# A nanobody against an OsmC-like protein

The target was an OsmC-like protein from Rikenellaceae.

Target sequence: MIQQVTIQMTSARTYVLEGNKKCDQLNPKELMLLAGVTCAGMTAMAIMEKERVSPTRFELSISGELDTETVQSSSVFKSFRIVYNVQCECENDQMKVSRAINLAHDKHCGGVQMLRKIAPVADEIAIVNTK

Starting nanobody, numbered sequentially rather than by an antibody scheme: EVQLLESGGGEVQPGGSLRLSCAASGFIFSSDAMSWYRQAPGKQREWVSTILSWGRQMYAESVKGRFTISRDNAKNTLYLQMSSLRAEDTAVYYCARFTERGSVTLMNKGNGVWGQGTLVTVKP

Predicted complex (target, then binder):
């Protein structure tokens, strides 16, 4: 069974949940996913600011696969995937944005590192130039 | 050789609907990112929507809630369902294919493979 949470980062490095959801509409497993993905987004944006690049849109989606070998409410995540969907206007920014996301995902985001102690965390990065 | 052939364009009244198709060949369709772009007269080509190989959809803000991108991997076909059409949606619509390289897909004008386009006209 797949659980999924999607956020849109703001220019202030805060987030908005997809569908205008509030945190109290998320179950505990979704809240674990939210904590990890917000850490990834905020860390990536901090690195982007240092590199003097700014995406026009930055969306993150995290999914977790629950262990199907149990039928009880005690099921746990056996894998995670974070998808980074980014919109930029300048082609030259794509490489800097990609590197910032890789650094956040692989090294600098403590939330992702904590998820890795539970299960593997895969990534996918899509960057589109809107112009 | 990669080939992309758009169809389904035409004239429509404001508020109307159209469904664009893009028939794809010459590559493993299910493994690549697919996009729609459009170019209005006198303007630069602009991104409309992308669907990734695993099904995640991305939309330009100007079309979000009105357009739906989808793919049928069994038929090697990309779709764009357009509704609530407006005069500013008038453009040539292009299908584009982008290679996913490992976990990273960079999509820009210079690295896509493009179709010839299909014209959508929304009459006032």
């Amino acid at each position: 069974m797949i659980q999924q949470v999607t956020i849109q980062m703001t220019s202030a490095r805060t987030y908005v949940l997809e569908g205008n959801k509030k945190c109290d509409q998320l179950n505990p497993k979704e809240l674990m996913l939210l904590a990890g993905v917000t850490c990834a987004g905020m860390t990536a944006m901090a690195i982007m600011e240092k590199e003097r690049v700014s995406p026009t849109r930055f969306e993150l989606s995290i999914s977790g696969e629950l262990d199907t070998e149990t039928v009880q409410s005690s099921s746990v995540f056996k894998s995670f995937r974070i998808v980074y969907n980014v919109q930029c206007e300048c082609e030259n920014d794509q490489m800097k944005v990609s590197r910032a996301i890789n650094l956040a995902h692989d090294k600098h985001c403590g939330g992702v590192q904590m998820l890795r102690k539970i299960a593997p965390v895969a990534d996918e990065i899509a960057i589109v130039n809107t112009k | 050789e990669v080939q992309l052939l758009e169809s389904g364009g035409g004239e429509v009244q404001p508020g109307g609907s159209l469904r664009l198709s893009c028939a794809a060949s010459g590559f493993i369709f299910s493994s690549d990112a697919m996009s729609w772009y459009r170019q209005a007269p006198g303007k630069q080509r602009e991104w409309v929507s992308t669907i990734l190989s695993w099904g995640r959809q991305m939309y330009a803000e100007s079309v979000k809630g009105r357009f739906t991108i989808s793919r049928d991997n069994a038929k090697n076909t990309l779709y764009l369902q357009m509704s609530s059409l407006r005069a500013e949606d008038t453009a040539v619509y292009y299908c584009a294919r982008f290679t996913e390289r490992g976990s990273v897909t960079l999509m820009n004008k210079g690295n896509g493979v493009w179709g010839q386009g299909t014209l959508v006209t929304v009459k006032p």

All structures and binding effects here were computed, and experiments might show otherwise.

## CDR3 and the neighbouring target helix

The first candidate carried L106Y in CDR3, where the leucine had rested against target Q94 and I127. Given this edit, predicted binding rose, and the candidate became the working design. The tyrosine kept both partners, reached M95 and S98 on the target helix, and hydrogen-bonded to S98. Elsewhere, binder M58 gained contact with target V128 and binder V104 with target S98, while framework W47 lost a backbone hydrogen bond to target T130. The gain probably came from a ring that covered more of the helix while offering it a polar group.

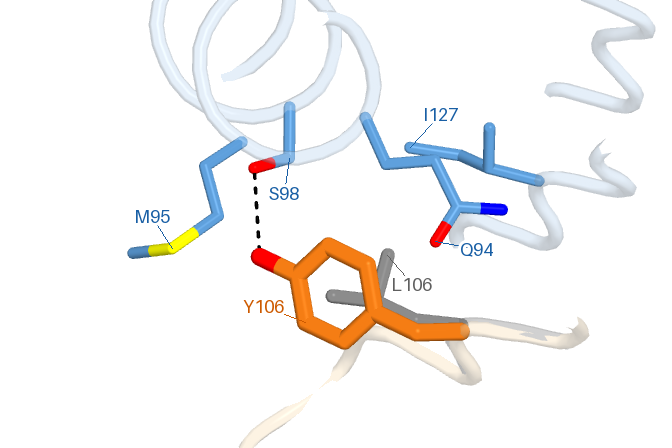
L106Y beside target Q94, M95, S98 and I127, with the old side chain gray, the new one orange and the target residues blue. Throughout, dashed lines are the polar contacts of just the one model drawn; the description keeps to bonds found in a majority of the models.

M107W altered the next CDR3 position. The methionine had lain across target A126, I127 and V128, with its backbone hydrogen-bonded to target Q94, I127 and N129. The prediction flagged a large loss of affinity. No reliable binding arrangement emerged, so the cause could only be inferred: a rigid indole may have been too bulky for a place where the two backbones ran so close.

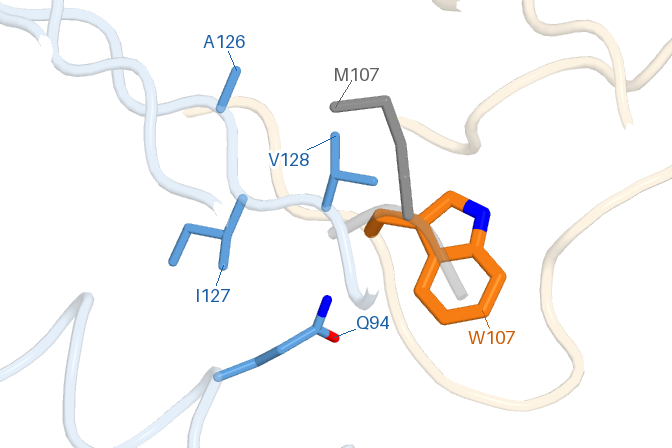
M107W laid onto the earlier design's pose, with target Q94, A126, I127 and V128.

V104T+M107I changed two CDR3 residues, the valine touching target S98 and I125 and the methionine covering target A126 to V128. In the presence of this pair, modelled binding appeared greatly diminished. The nanobody could not be placed with confidence. Threonine would have put a hydroxyl where a methyl group had been, plausibly a poor exchange beside target I125, but this candidate could not separate the two edits.

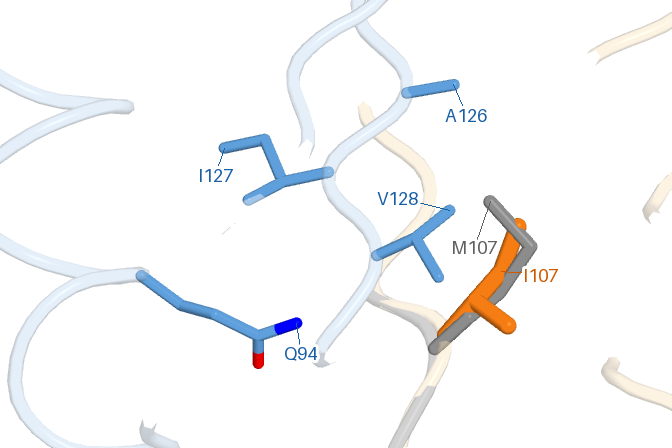
The M107I edit with target Q94, A126, I127 and V128.

M107Y placed a phenol ring where the methionine had followed that same target strand. Of the working design and this variant, the better predicted binder was the working design, by a wide margin. The variant's position on the target remained uncertain. Together with the tryptophan result, this suggested that the site had little room for an aromatic ring.

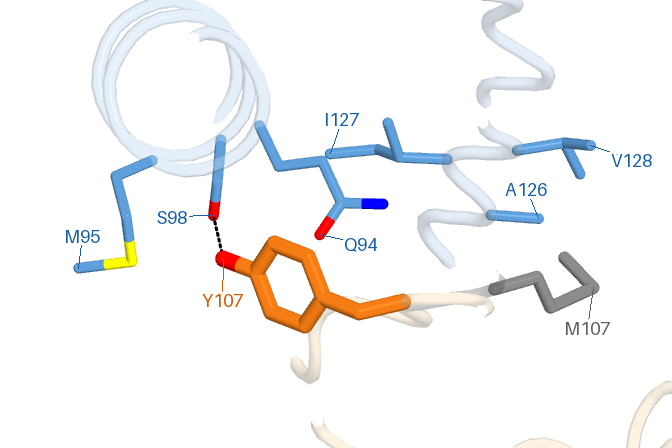
M107Y with target Q94, M95, S98, A126, I127 and V128.

## CDR2 and the target's strands

M58Y replaced a CDR2 methionine that had leaned on target N85 and V128. When this edit was put into the binder, predicted affinity fell sharply. There was no trustworthy complex to inspect. A flexible, unbranched chain may have settled between these target residues in a way that a flat ring could not.

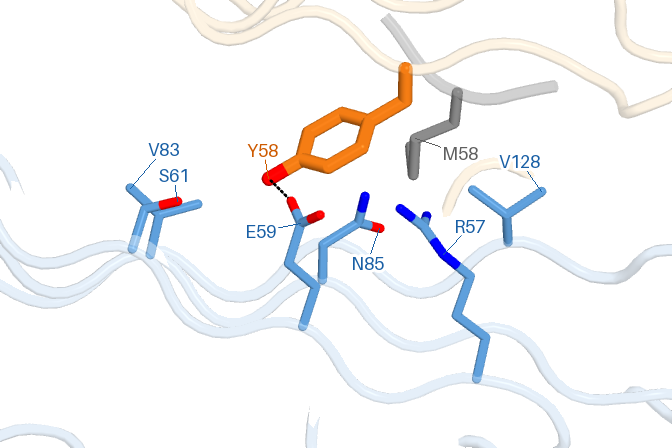
M58Y with target R57, E59, S61, V83, N85 and V128.

S53N changed a CDR2 serine that had no lasting contact with the target. According to the structural model, the edit greatly decreased binding. No well-defined pose was found, and the serine's contacts did not explain the loss. Its small size may have mattered to the shape of the loop.

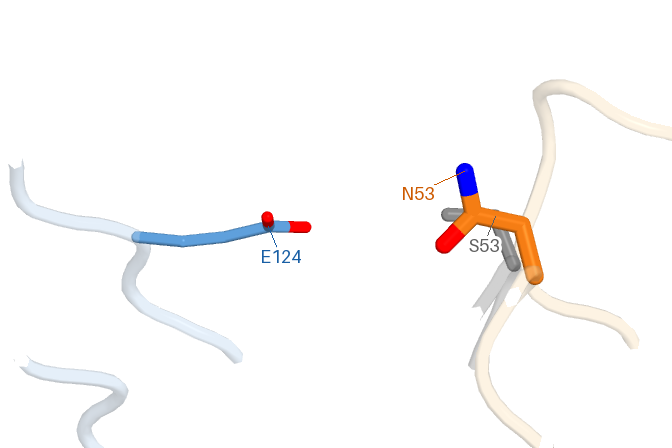
S53N laid onto the earlier design's pose, with target E124.

R56M removed the charge from a CDR2 residue that had formed salt bridges with target E18 and E59. With this edit, predicted binding dropped. The nanobody shifted, and the methionine lay against target Q87, V128 and T130. Binder E100 no longer sat near the like charge of target E124, but any relief was apparently outweighed by losing the salt bridges, which may have helped to orient the binder.

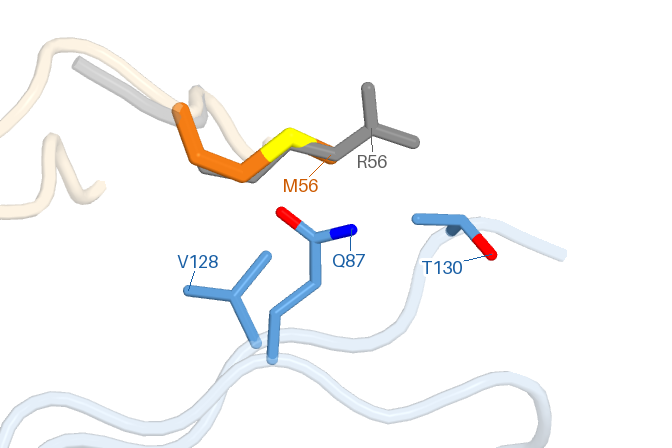
R56M with target Q87, V128 and T130, the old binder laid onto the new pose.

## Side chains across CDR3 and CDR2

V104L lengthened the CDR3 side chain that met target S98 and I125. The edit was flagged for a large loss of predicted affinity. Leucine touched the same target residues, so the contacts alone gave no explanation. The space may have been closely matched to valine, whose branching near the backbone also favors an extended strand.

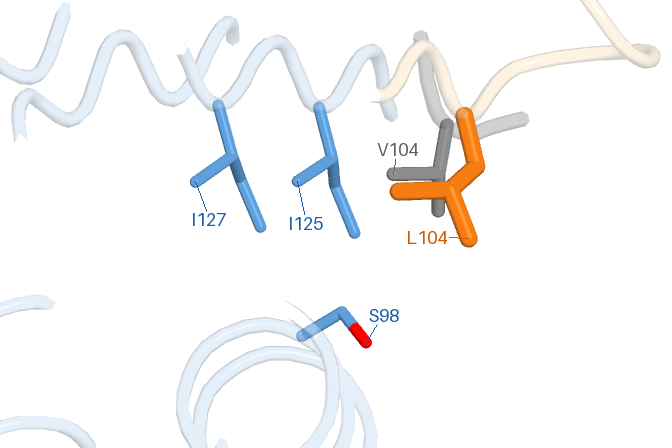
V104L with target S98, I125 and I127.

W54F+T105L edited both loops. The CDR2 tryptophan had covered target V83 and E124, and the CDR3 threonine had paired its backbone with target I125 and I127. With both edits present, computed binding appeared essentially unaffected, and neither was carried forward. F54 touched only target E124, while L105 kept the backbone bonds and added contact with target A126. Nearby changes ran both ways: binder Y59 gained a backbone hydrogen bond to target Q87, for example, and binder Y106 lost touch with target I127. Either both edits were mild or their effects cancelled.

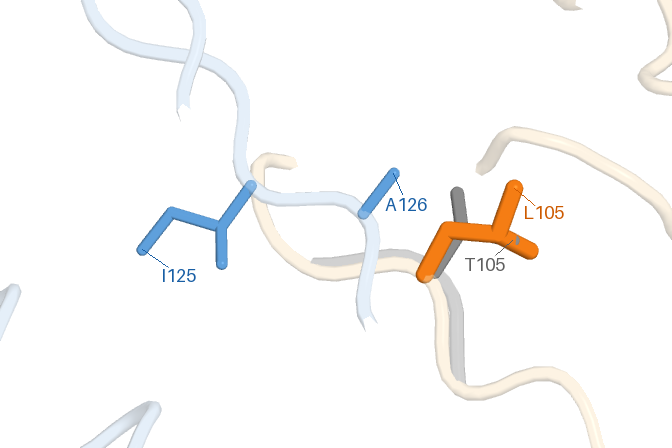
The T105L edit with target I125 and A126.

R56P+M58D replaced the CDR2 arginine bridging to target E18 and E59, along with the methionine on target N85 and V128. Between this variant and the working design, the prediction favored the working design. The nanobody adopted a different pose, with P56 against target Q87, and D58 touching target V128 and hydrogen-bonding to the backbone of target N129. Losing the salt bridges again coincided with a displaced binder, although the rigid proline or the added negative charge could also have contributed.

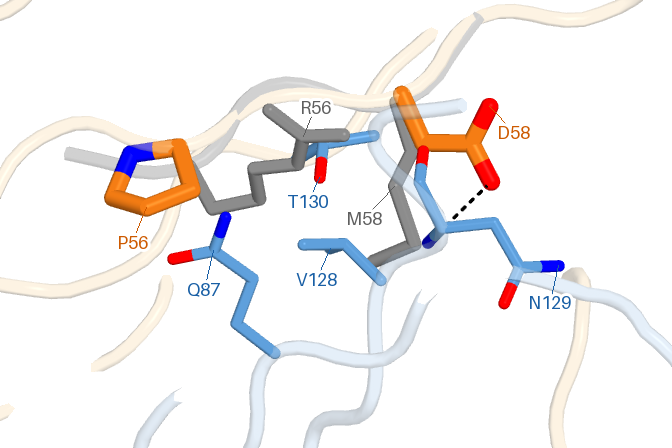
R56P+M58D with target Q87, V128, N129 and T130, the old binder laid onto the new pose.

W54N+M107I exchanged the tryptophan over target V83 and E124 for a small amide, and the methionine along target A126 to V128 for a branched chain. When these edits were put into the binder, predicted affinity rose, and both joined L106Y in the working design. N54 hydrogen-bonded to target E124. I107 retained the backbone bonds and touched target V128, while binder Y106 lost contact with target I127 and binder N108 with target E91. An amide was a plausible partner for the carboxylate, and isoleucine suits a strand, but neither could be credited alone. Because isoleucine was accepted here, V104T became the likelier cause of the earlier V104T+M107I loss.

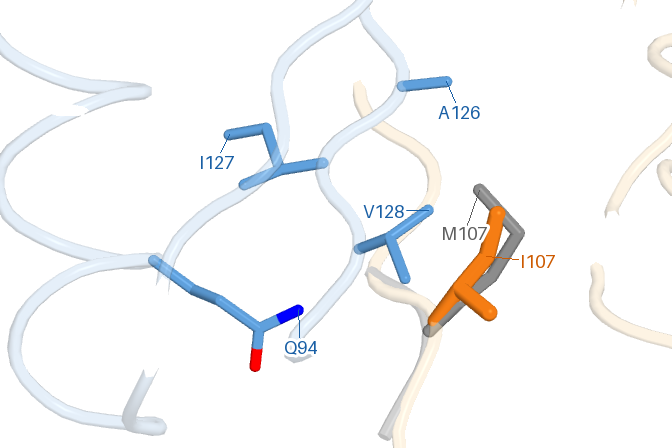
The M107I edit with target Q94, A126, I127 and V128.

I107Y then replaced that isoleucine, which sat on target V128 with its backbone bonded to target Q94, I127 and N129. In the structural model, the edit decreased binding severely. No dependable arrangement of the complex resulted. Tyrosine had now fared badly here in two backgrounds, strengthening the inference that a ring interfered with the pairing of the strands.

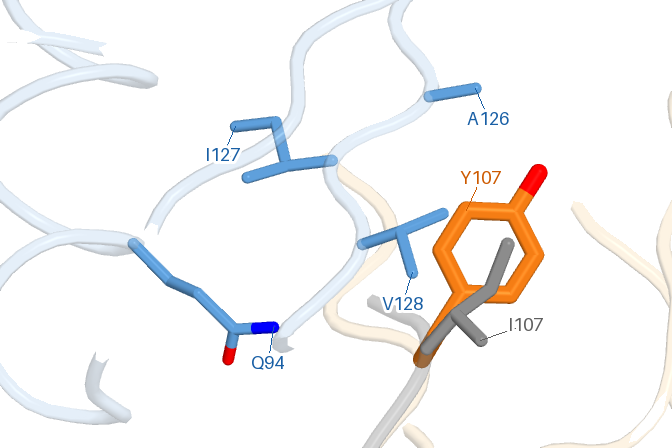
I107Y with target Q94, A126, I127 and V128.

## Around target D123, E124 and I125

S103Y+V104H enlarged adjacent CDR3 residues. The serine had hydrogen-bonded to target D123 and paired its backbone with target I125, while the valine had touched target S98 and I125. Given these edits, expected binding dropped steeply. In a shifted pose, Y103 had no stable partner, and H104 lay against target D123 and took over the backbone bond to I125. Binder T105 lost its backbone bonds to target I125 and I127, and contact with target Q94 was lost by binder Y106 and gained by I107. The larger residues had probably pushed this end of the strand out of register.

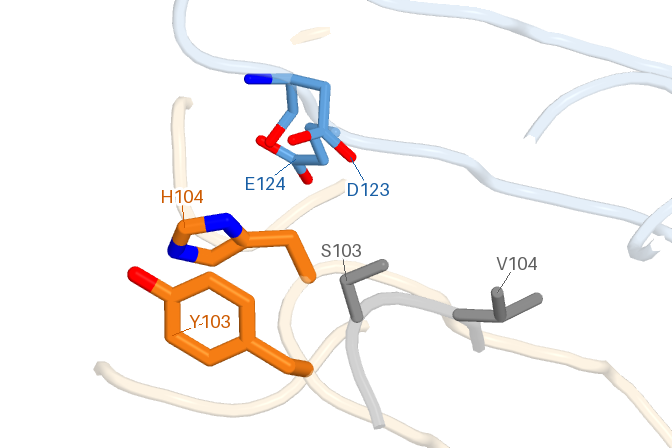
S103Y+V104H with target D123 and E124, the old binder laid onto the new pose.

N54D+V104A altered the CDR2 amide bonded to target E124 and trimmed the CDR3 valine beside target S98 and I125. The prediction flagged a heavy loss of affinity for the pair. It gave no convincing placement of the nanobody. Aspartate would have faced a like charge at target E124, and alanine would have covered less of target I125, so either edit or both could have been responsible.

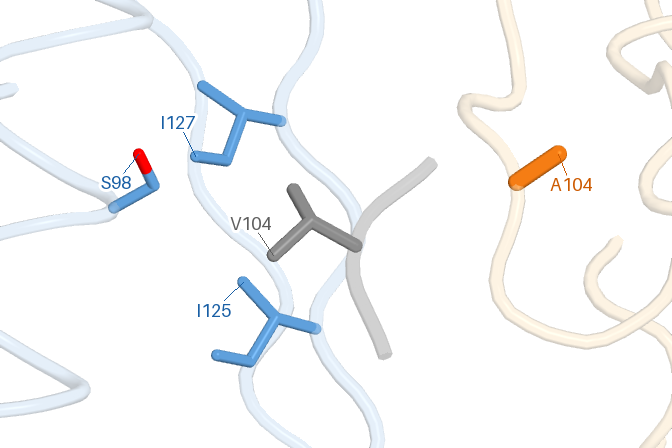
The V104A edit laid onto the earlier design's pose, with target S98, I125 and I127.

R56Q+S103I changed the arginine paired with target E18 and E59 and the serine bonded to target D123 and I125. In their presence, modelled binding appeared much weaker. The geometry of the complex was left unresolved. Each edit took something from an acidic part of the target, a countercharge in one case and a hydroxyl in the other, but their shares in the loss were unknown.

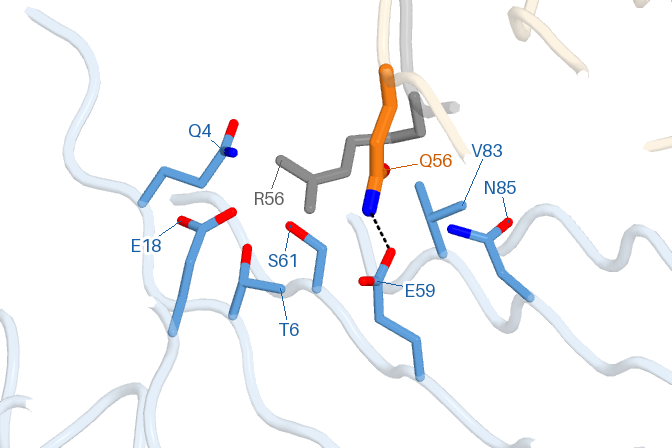
The R56Q edit with target Q4, T6, E18, E59, S61, V83 and N85.

N54V+K109W replaced the asparagine bonded to target E124 and a CDR3 lysine that only grazed target K131. Of the two designs, the working design was by far the better predicted binder. V54 scarcely reached target E124, W109 found no steady partner, and binder V104 lost contact with target S98. Framework Y37 and W47 gained hydrogen bonds to the target backbone at N129 and T130, respectively, which evidently did not compensate. The lost bond to E124 may have mattered, although aromatic residues had been workable at position 54 and the new tryptophan could also have been at fault.

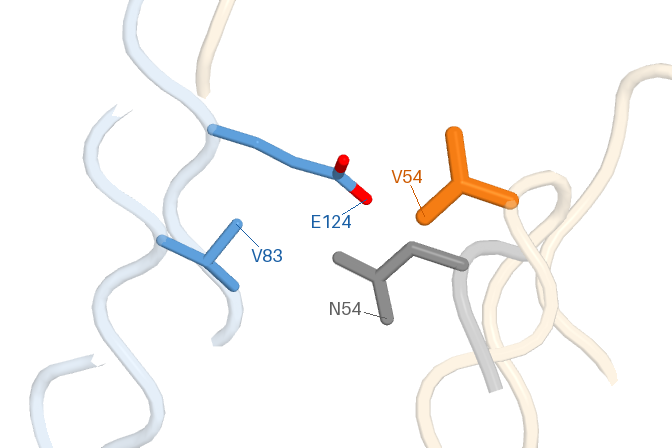
The N54V edit with target V83 and E124.

## Packing against the strand and the helix

L52S shortened a CDR2 leucine that had touched target A126. With this edit in the binder, predicted affinity held about level, and the working design kept its leucine. The serine made no persistent contact, while binder S103 gained packing against target D123. The leucine's contact with the small alanine therefore seemed to contribute little.

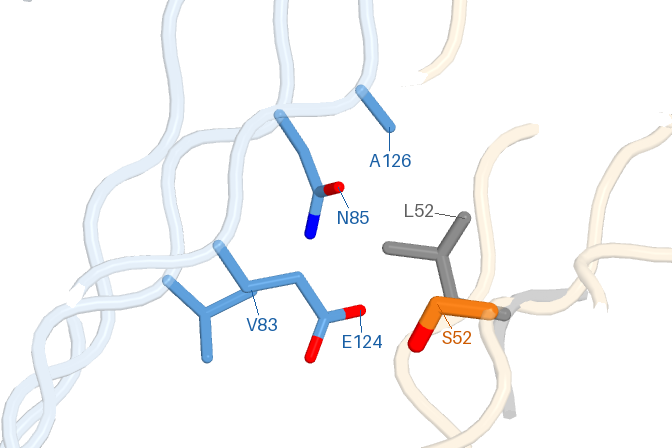
L52S with target V83, N85, E124 and A126.

Y106A removed the CDR3 ring that lay along target Q94, M95 and S98 and hydrogen-bonded to S98. According to the model, this decreased binding. The alanine had no regular contact with the target, and the nanobody took up a different pose. As with L106Y, the result suggested that a large side chain reaching the helix helped to seat CDR3.

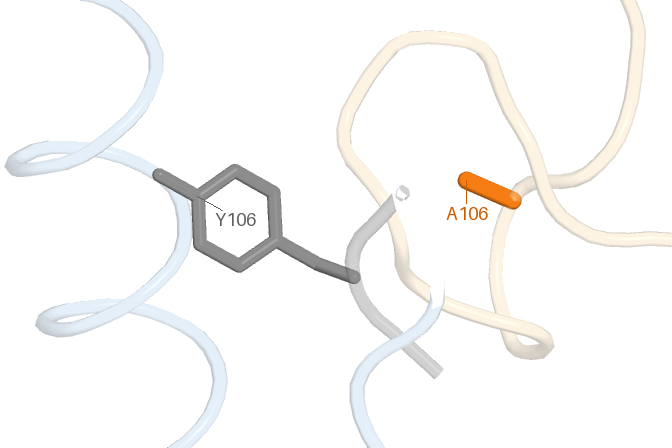
Y106A with the old binder laid onto the new pose and no target residue close enough to be drawn.

## The interface as a whole

The best design of the series carried W54N+L106Y+M107I. It was predicted to bind far better than the starting nanobody, and its interface was modelled with confidence.

Final sequence: EVQLLESGGGEVQPGGSLRLSCAASGFIFSSDAMSWYRQAPGKQREWVSTILSNGRQMYAESVKGRFTISRDNAKNTLYLQMSSLRAEDTAVYYCARFTERGSVTYINKGNGVWGQGTLVTVKP

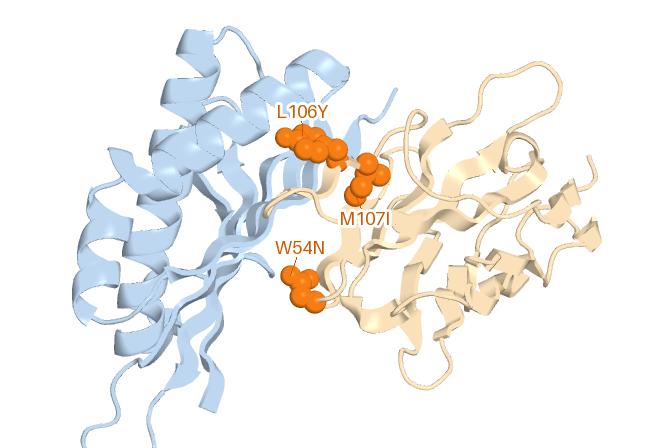
The whole final complex, with the target pale blue, the binder pale orange and the side chains that differ from the start as orange spheres.

The predictions favored a binder that laid CDR3 along the target strand from I125 to N129, with backbone hydrogen bonds from binder positions 103, 105 and 107. The preferred side chains were a small hydrogen-bonding serine at 103, valine at 104 and an aliphatic residue, isoleucine or methionine, at 107. Tyrosine at 106, covering the target helix and bonding to its S98, gave the only gain traced to a single edit.

In CDR2, the predictions favored arginine at 56 opposite target E18 and E59, a flexible methionine at 58 and serine at 53. A neutral hydrogen-bond donor at 54 suited target E124, at least alongside isoleucine at 107. Position 52 accepted serine, and CDR3 position 105 accepted leucine when paired with W54F. Binder W47 on target Q87, V128 and T130, binder E61 opposite target R57, and binder N108 at target Q94 and N129 also belonged to the interface but were never varied.

The predictions argued against aromatic rings at 58 or 107, asparagine at 53, leucine at 104, alanine at 106 and loss of the positive charge at 56. Larger residues at 103, other replacements at 104, and aspartate or valine at 54 also accompanied large predicted losses, though only in paired edits. Overall, the favored binder kept close-fitting side chains along the paired strands, offered charged or polar partners to the target's acids, and placed its added bulk against the helix.